# Substitutions in an antibody Fv against an Enterococcus HTH LytTR-type domain-containing protein

Target sequence: MRIKLFQEDALEEDRTEIYYREMTEQIEKVRQLLEDSVPQLFGLEDGEQVLLSLEEIFYIDTVDKKTFAYLRKQVYQIQGSLTFLESALSKHGFCRISKANIVNIQQIERVKSEANMRLKVVLNNQEELVISRYYRKIFQNYLKKVRGILHD

Starting Fv, with each chain numbered sequentially: VH: QVQLVQSGAEVKKPGASVKVSCKASGYNAKIGEINWMRQAPGQGLEWMGWINKRRGYTTYADKFQGRVTFTLDTSISTAYMELSRLRSDDTAVYYCARPKEKSRTGAQLLAIWGQGTLVTVSS VL: DVVMTQSPLSLPVTLGQPASISCRSSQSLLDVNGRNYLHWYLQKPGQSPQLLIYLASNRYSGVPDRFSGSGSGTDFTLKISRVEAEDVGVYYCMQDLALRDTFGQGTKLEIK

A model of the two together, with the target as the first chain:
Amino acid sequence: MRIKLFQEDALEEDRTEIYYREMTEQIEKVRQLLEDSVPQLFGLEDGEQVLLSLEEIFYIDTVDKKTFAYLRKQVYQIQGSLTFLESALSKHGFCRISKANIVNIQQIERVKSEANMRLKVVLNNQEELVISRYYRKIFQNYLKKVRGILHD
Amino acid sequence: QVQLVQSGAEVKKPGASVKVSCKASGYNAKIGEINWMRQAPGQGLEWMGWINKRRGYTTYADKFQGRVTFTLDTSISTAYMELSRLRSDDTAVYYCARPKEKSRTGAQLLAIWGQGTLVTVSS
Amino acid sequence: DVVMTQSPLSLPVTLGQPASISCRSSQSLLDVNGRNYLHWYLQKPGQSPQLLIYLASNRYSGVPDRFSGSGSGTDFTLKISRVEAEDVGVYYCMQDLALRDTFGQGTKLEIK
């Protein structure tokens, strides 16, 4: 298998093209690896890493300079700052809603208004998070982008 | 295999407090999360709440809000449940429980239970 | 809180016969990922509860295949294909979809 790498700064995203004479098990394995491009997020448990399913994460927070992912009834410490994770997970339904929280919008049941221009997010497990005043517009714009809503 | 060992039976008067301990032992006996349940004589199981090792992350059942406190001491692999202002209807067996393994679905598969602690409240 | 209602509350069964226990929830237990957050526990006389079925239909490790769970949304069923003497005890359904977990009232299974 010949491999050539080309750096192209103008690309909107990285891409791969595979040319082959016949589908082999090796080519199939390479295709599977590339198609599994969803970011892998590992929870830390007693010195071991546990692969987390992004769809099962409700929200991410930072407490005492440590970052945690919250599943329905489980909490894992994870690596990465909220700034890094906000960017890395943004294409997968994760949106920053405060200095301390990133939410998975797929796990939001409803959003309700709060005093002082804040919003309250009610998750599918009835847990509640606050969207701070500063992040309100960021959150609303994120929902428009994800849903493909066009506005004049 | 992790085991949960609870403190012994207690007899209390109405208005007192009780603190039940739940210690994890065995290989890999770190304590990260504990559910607390109780069972009054002849009655069903009742969930009291849950605590995780992330400081300040607790959930209490409404019935116990304001009377119960969960704590963890990770240095000795022990969870505590303290119930205050005891009444005669708090007489029950109190259980701690945890999953054997964390689930990727986020469900708590409470496979490991303590032996139970009888708390009797009588005047 | 989510209310869990079991039926029947008392279930006398002849040894070797099937048994069926119903559990209904006041709201759907089906999450956005297609999982039903409903679990079944058995408490044998004088023992702590033990997990039987998780996520409505999955047998926990070591549970005999005569136990099966089914249902979705608000209606769930635990079945025992042939009741054995060791199956005596109180069966509980439990939900952990919501932030606060709730148990059903329990179904006492007895051999008549």
């Amino acid at each position: 298998m010949r491999i050539k790498l080309f750096q192209e700064d103008a690309l909107e995203e990285d891409r791969t093209e595979i040319y082959y004479r016949e589908m082999t098990e090796q080519i199939e394995k390479v295709r599977q690896l590339l198609e599994d491009s969803v970011p892998q997020l590992f929870g830390l448990e007693d010195g071991e890493q546990v692969l987390l399913s992004l769809e099962e994460i409700f929200y991410i927070d930072t407490v005492d300079k440590k970052t945690f992912a919250y599943l329905r009834k489980q909490v894992y410490q994870i690596q990465g700052s909220l700034t890094f994770l906000e960017s890395a997970l943004s294409k997968h339904g994760f949106c920053r809603i405060s200095k301390a929280n990133i939410v998975n919008i797929q796990q939001i049941e409803r959003v309700k208004s709060e005093a002082n221009m804040r919003l309250k997010v009610v998750l599918n497990n009835q847990e509640e998070l606050v969207i701070s005043r500063y992040y309100r517009k960021i959150f609303q714009n994120y929902l428009k982008k994800v849903r493909g809503i066009l506005h004049d | 295999q992790v085991q949960l060992v609870q403190s012994g039976a207690e007899v209390k008067k109405p208005g007192a407090s009780v603190k039940v301990s739940c210690k994890a032992s065995g290989y890999n006996a770190k304590i990260g999360e504990i559910n607390w349940m109780r069972q009054a004589p002849g009655q069903g199981l009742e969930w009291m709440g849950w605590i995780n090792k992330r400081r300040g992350y607790t959930t209490y059942a409404d019935k116990f809000q304001g009377r119960v406190t969960f704590t963890l001491d990770t240095s000795i692999s022990t969870a505590y449940m303290e119930l205050s202002r005891l009444r005669s209807d708090d007489t029950a067996v109190y259980y701690c429980a945890r999953p054997k393994e964390k689930s990727r679905t986020g469900a708590q598969l409470l496979a490991i239970w303590g032996q139970g602690t009888l708390v009797t409240v009588s005047s | 809180d989510v209310v869990m209602t079991q039926s029947p509350l008392s279930l006398p069964v002849t040894l070797g016969q099937p048994a069926s226990i119903s559990c209904r929830s006041s709201q759907s237990l089906l999450d956005v990922n297609g999982r039903n957050y409903l679990h079944w526990y058995l408490q044998k006389p004088g023992q702590s509860p033990q997990l039987l079925i998780y996520l409505a239909s999955n047998r926990y490790s070591g549970v005999p295949d005569r136990f099966s769970g089914s249902g979705s949304g608000t209606d769930f069923t635990l079945k025992i294909s042939r009741v054995e003497a060791e199956d005596v005890g109180v069966y509980y359904c439990m939900q952990d979809l919501a932030l606060r977990d709730t148990f059903g009232q329990g179904t006492k299974l007895e051999i008549k």

Every structure and binding outcome here comes from prediction, not measurement.

## Light-chain Val32 to Leu

Problem: What is the predicted binding outcome of light-chain Val32 to Leu?

Solution: A large reduction. Val32, in CDR-L1, only grazes the target's Gln106, Gln107 and Asn124. The Leu design cannot be placed reliably on the target, so contacts do not explain the loss. The starting Fv remains the template, the best design so far.

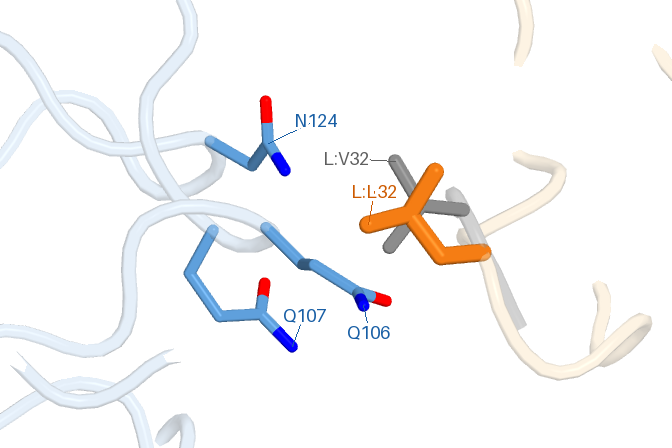
Light-chain Val32 to Leu, old side chain gray and new orange, with target Gln106, Gln107 and Asn124 in blue. Only one of the repeated predictions is pictured each time, with dashes for its possible hydrogen bonds; only those that persist from model to model count as bonds in the text.

## Heavy-chain Lys102 to Gly

Problem: What consequence does heavy-chain Lys102 to Gly have for binding?

Solution: Predicted binding weakens. This CDR-H3 lysine lies against target Glu45, Gln74 and Tyr76, forms a salt bridge with Glu45 and hydrogen-bonds to the Val75 backbone. The new pose is uncertain, but removing the side chain probably costs both packing and charge pairing.

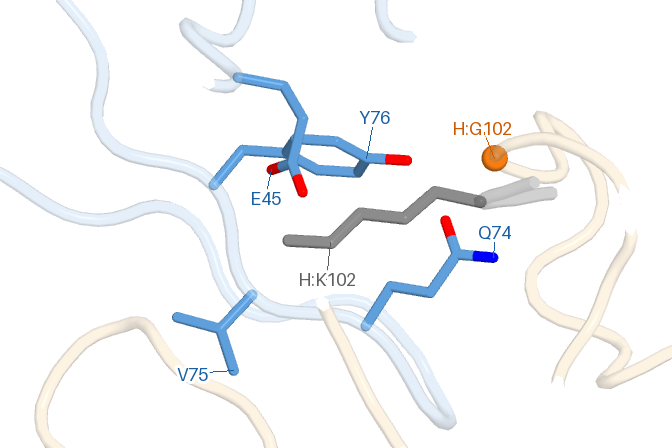
Heavy-chain Lys102 to Gly, with target Glu45, Gln74, Val75 and Tyr76.

## Heavy-chain Ala29 to Ser and Thr105 to Leu, light-chain Leu97 to Phe

Problem: Should I prioritize this design when choosing binders to make?

Solution: No; predicted binding falls sharply. In the template, Ala29 has no lasting contact and Thr105 brushes target Glu56, while Leu97, in CDR-L3, holds target Arg72 through packing and a backbone hydrogen bond. With three changes and no dependable pose, the cause is unresolved.

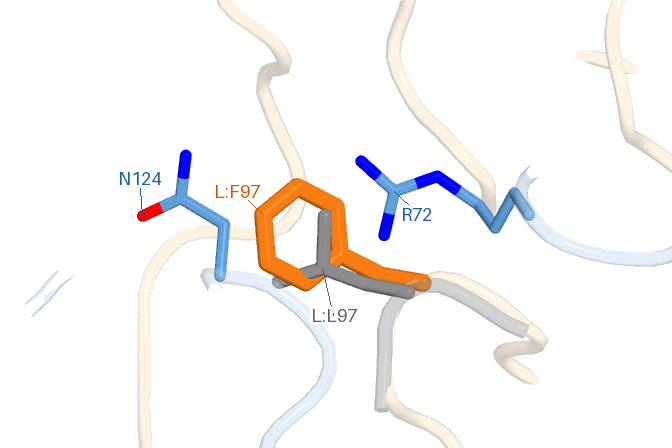
Light-chain Leu97 to Phe, with target Arg72 and Asn124.

## Heavy-chain Asn52 to Ser, light-chain Val32 to Thr

Problem: Is this pair predicted to improve on the template?

Solution: No, it is a step backward. Asn52, in CDR-H2, rests on target Val75, and Val32 skims target Gln106, Gln107 and Asn124. Serine shortens one side chain and threonine makes the other polar, but the uncertain pose cannot show which matters.

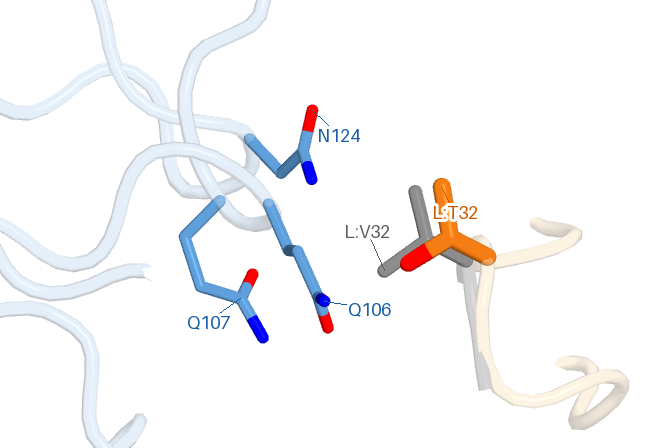
Light-chain Val32 to Thr, with target Gln106, Gln107 and Asn124.

## Light-chain Asp31 to Lys and Leu99 to Gly

Problem: Rank this design against the template: which binds more strongly?

Solution: The template, by a wide predicted margin. Asp31, in CDR-L1, forms a salt bridge with target Arg72, though it also sits near the like-charged Glu56. The Leu99 backbone, in CDR-L3, hydrogen-bonds to target Lys73 and Asn125. Lysine might repel Arg72 and glycine might loosen the loop, but no reliable pose supports either idea.

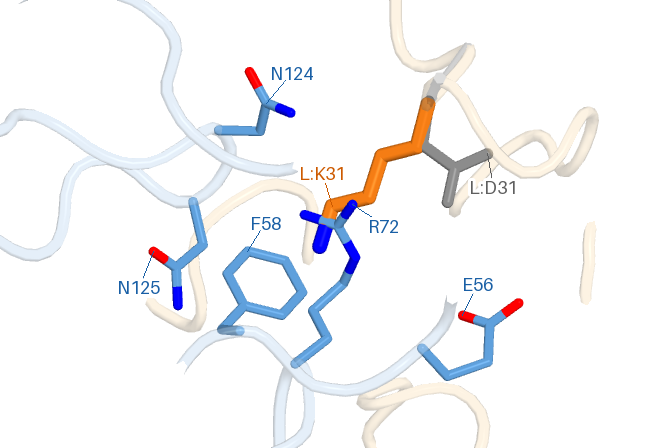
Light-chain Asp31 to Lys laid onto the template's pose, with target Glu56, Phe58, Arg72, Asn124 and Asn125.

## Heavy-chain Asn28 to Tyr and Thr105 to Gly

Problem: What is the binding outcome of these substitutions?

Solution: A large predicted reduction. Asn28, in CDR-H1, makes no consistent contact, and Thr105, in CDR-H3, hardly reaches target Glu56. These contacts do not explain the drop, and the new design's placement is uncertain. The starting Fv is still the template.

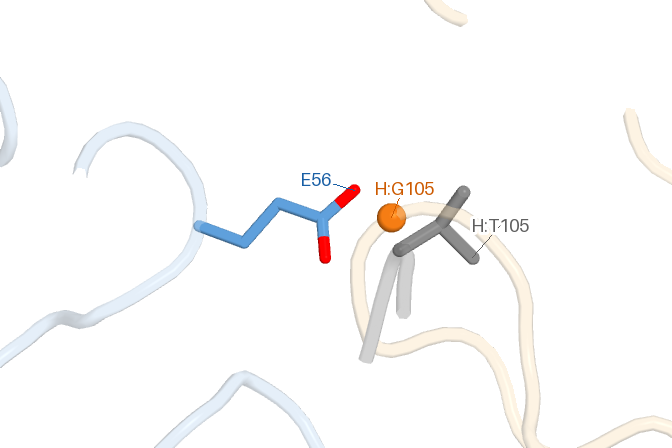
Heavy-chain Thr105 to Gly, with target Glu56.

## Light-chain Leu99 to Ile

Problem: What consequence does light-chain Leu99 to Ile have for binding?

Solution: Predicted binding strengthens, and this design becomes the template. Ile99 keeps the backbone hydrogen bonds to target Lys73 and Asn125 and adds packing against Lys73 and Glu127. Target Gln126 also gains a hydrogen bond from light-chain Gln27 and contact with light-chain Ala98. Isoleucine branches closer to the backbone than leucine, which may seat CDR-L3 more snugly.

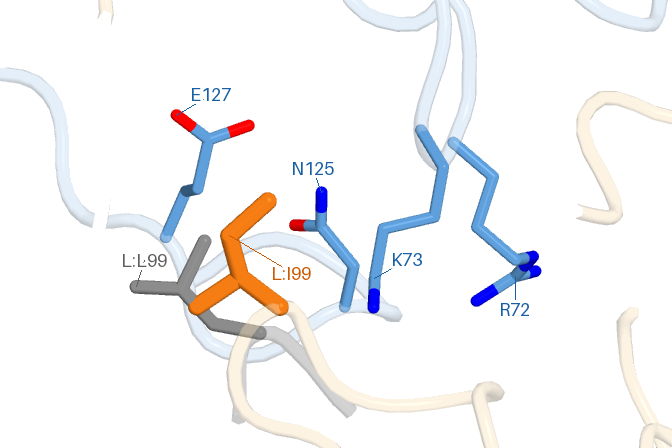
Light-chain Leu99 to Ile, with target Arg72, Lys73, Asn125 and Glu127.

## Heavy-chain Asn52 to Ala

Problem: Should I prioritize heavy-chain Asn52 to Ala?

Solution: There is no particular reason to; predicted binding is about the same, and the template stays. Alanine packs against target Val75, which asparagine only grazes in this template, while light-chain Ile99 loses its backbone hydrogen bond to target Lys73. The effects may offset each other.

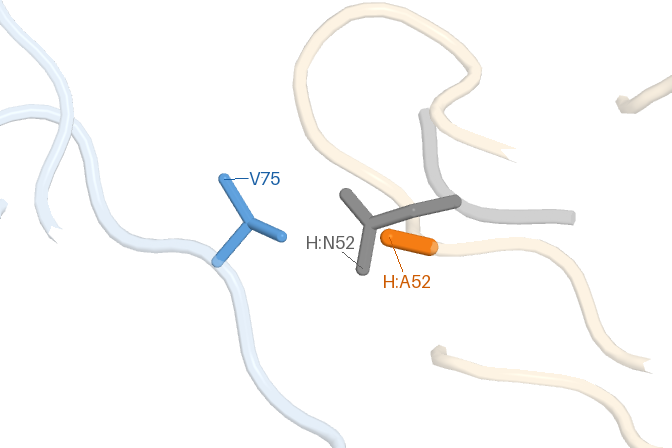
Heavy-chain Asn52 to Ala, with target Val75.

## Heavy-chain Lys30 to Ile and Lys102 to Ser, light-chain Ile99 to Asn

Problem: Would you expect this design to improve on the template?

Solution: No, it is predicted to be a long step backward. Ile30 contacts target Asp46 more fully than lysine does. Ser102 hydrogen-bonds to target Glu45 and Tyr76 but lacks lysine's salt bridge, packing and bond to the Val75 backbone. Asn99 keeps its backbone bonds and its contact with target Glu127, but no longer packs against Lys73, and the light-chain contacts with target Gln126 disappear. Losses at positions 102 and 99 plausibly contribute, though neither is isolated here.

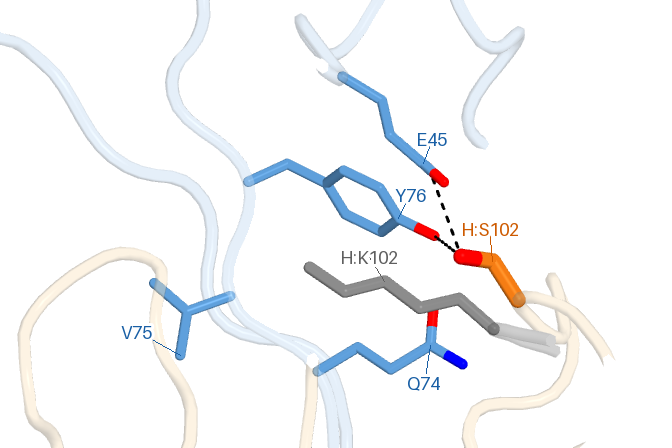
Heavy-chain Lys102 to Ser, with target Glu45, Gln74, Val75 and Tyr76.

## Light-chain Leu97 to Tyr and Asp101 to Ser

Problem: Which binds more strongly, this design or the template?

Solution: This design is predicted to be far stronger and becomes the template. Tyr97 keeps leucine's packing and backbone hydrogen bond with target Arg72. Ser101, also in CDR-L3, trades a salt bridge with target Lys73 for a hydrogen bond. Heavy-chain Glu33 gains a hydrogen bond to target Gln74, while light-chain Ala98 leaves target Gln126. An aromatic ring may suit arginine's flat, charged tip, and serine may be easier to bury than aspartate, but the credit belongs to the pair.

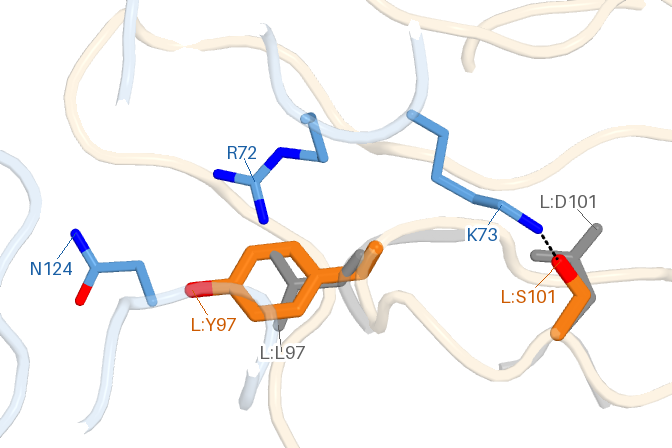
Light-chain Leu97 to Tyr and Asp101 to Ser, with target Arg72, Lys73 and Asn124.

## Light-chain Val32 to Leu on the updated template

Problem: What is the binding outcome of light-chain Val32 to Leu now?

Solution: No meaningful predicted shift, so the template stays. Leucine settles against target Gln106, which valine only brushes. The same substitution fares very poorly in the starting Fv, so its effect appears to depend on the surrounding sequence.

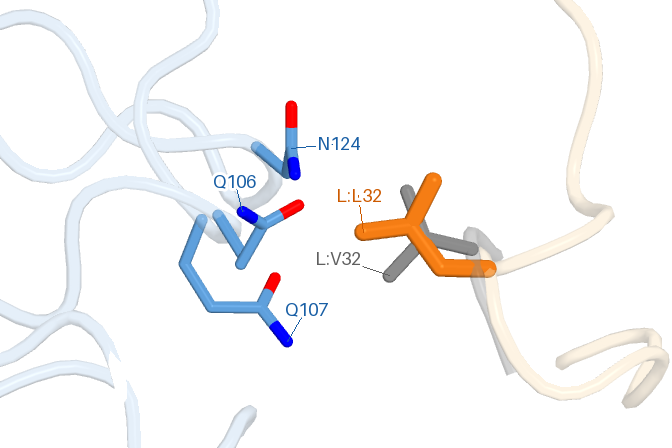
Light-chain Val32 to Leu, with target Gln106, Gln107 and Asn124.

## Heavy-chain Asn52 to Ala and Arg54 to Thr, light-chain Val32 to Leu

Problem: What consequence do these substitutions have for binding?

Solution: Predicted binding strengthens, and all three enter the template. Arg54, in CDR-H2, lies against target Phe68 and Val75. Thr54 keeps both contacts, adds Tyr76 and hydrogen-bonds to the Val75 backbone. Ala52 gives up contact with Val75, and Leu32 meets target Gln106.

Elsewhere, heavy-chain Asn35, Trp50 and Arg55 gain contacts with target Lys73, Gln74 and Phe68, respectively. Arg55 loses its salt bridge to target Asp64, and heavy-chain Gly106 and light-chain Asn33 lose hydrogen bonds to the target backbone. Ala52 and Leu32 have each been neutral alone, which hints at Thr54, but no design isolates it.

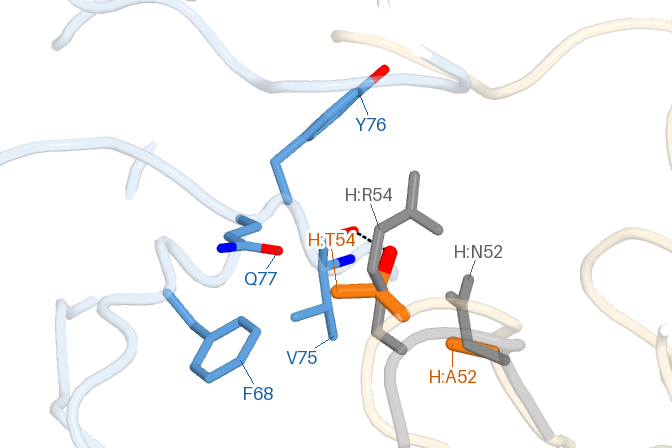
Heavy-chain Arg54 to Thr and Asn52 to Ala, the old binder laid onto the new pose, with target Phe68, Val75, Tyr76 and Gln77.

## Heavy-chain Glu33 to Ala, light-chain Tyr37 to Ile and Tyr97 to Met

Problem: Should I prioritize this design?

Solution: No; predicted binding falls, and the template stays. Ala33, in CDR-H1, loses the hydrogen bond to target Gln74. Heavy-chain Lys102 also lets go of target Gln74 and Val75, and heavy-chain Asn35 of Lys73. Ile37 and Met97 still touch target Arg72, but without aromatic rings. Gains such as Met97 reaching target Asn124 and light-chain Asp31 pairing with Arg72 apparently fail to compensate.

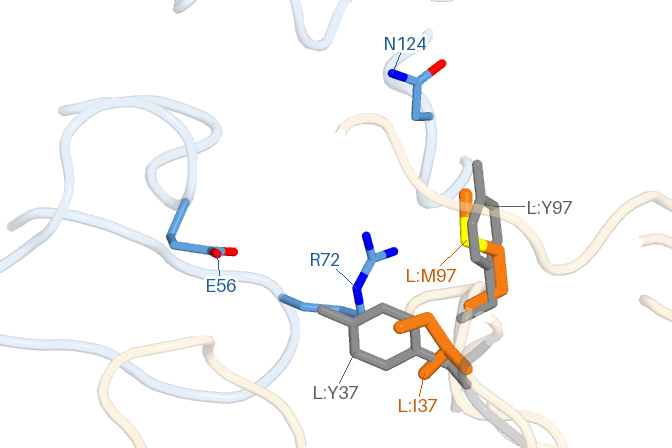
Light-chain Tyr97 to Met and Tyr37 to Ile, with target Glu56, Arg72 and Asn124.

## Light-chain Asp31 to Gln, Ile99 to His and Ser101 to Tyr

Problem: Is this design predicted to improve on the template?

Solution: No, it is a large step backward. Gln31 removes a negative charge near target Glu56. However, His99 replaces a side chain fitted against target Lys73 and Glu127, and Tyr101 puts a ring where serine bonds to Lys73. Crowding is plausible, though the pose is too uncertain to tell.

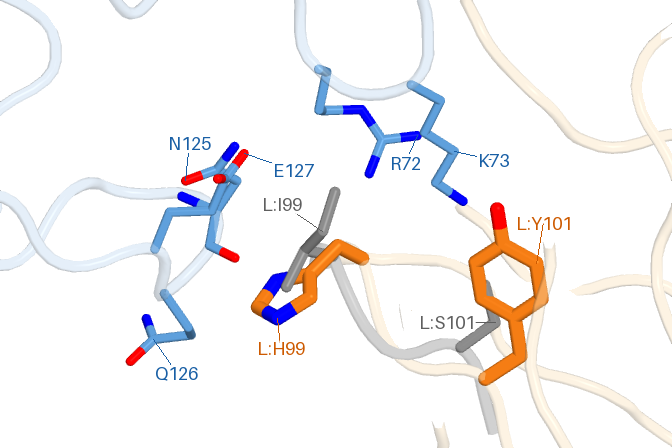
Light-chain Ile99 to His and Ser101 to Tyr, with target Arg72, Lys73, Asn125, Gln126 and Glu127.

## What this target wants from a binder

The best design carries heavy-chain Ala52 and Thr54 with light-chain Leu32, Tyr97, Ile99 and Ser101. Its interface is confidently modelled, and its predicted binding is far stronger than the starting Fv's.

Its sequence: VH: QVQLVQSGAEVKKPGASVKVSCKASGYNAKIGEINWMRQAPGQGLEWMGWIAKTRGYTTYADKFQGRVTFTLDTSISTAYMELSRLRSDDTAVYYCARPKEKSRTGAQLLAIWGQGTLVTVSS VL: DVVMTQSPLSLPVTLGQPASISCRSSQSLLDLNGRNYLHWYLQKPGQSPQLLIYLASNRYSGVPDRFSGSGSGTDFTLKISRVEAEDVGVYYCMQDYAIRSTFGQGTKLEIK

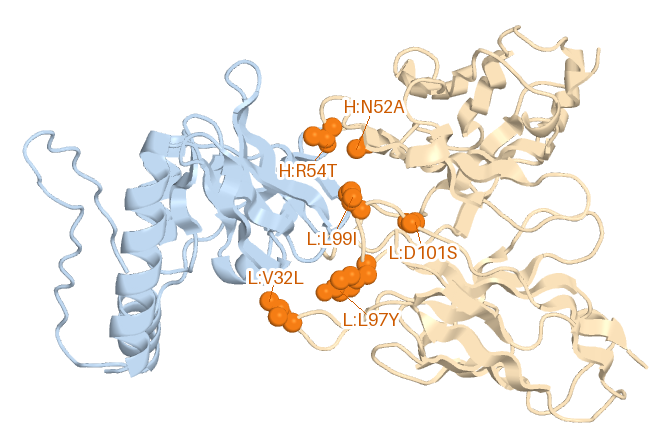
The whole complex, target pale blue and binder pale orange, with side chains that differ from the start as orange spheres.

The predictions favor a CDR-L3 fitted around target Arg72 and Lys73. That means light-chain Tyr97 against Arg72, together with a small, polar Ser101 bonded to Lys73, and a branched, hydrophobic Ile99 against Lys73 and Glu127. Along target Gln74 to Tyr76, they favor the long, positive heavy-chain Lys102 and designs with compact Thr54 and hydrogen-bonding Glu33 in the same chain.

They disfavor shortening heavy-chain Lys102, as well as combinations that put glycine or polar residues at light-chain 99, add bulk at light-chain 101, or remove the tyrosines beside target Arg72. Even a lightly contacting position such as light-chain 32 can carry a large predicted penalty, so each substitution needs judging in the template that will carry it.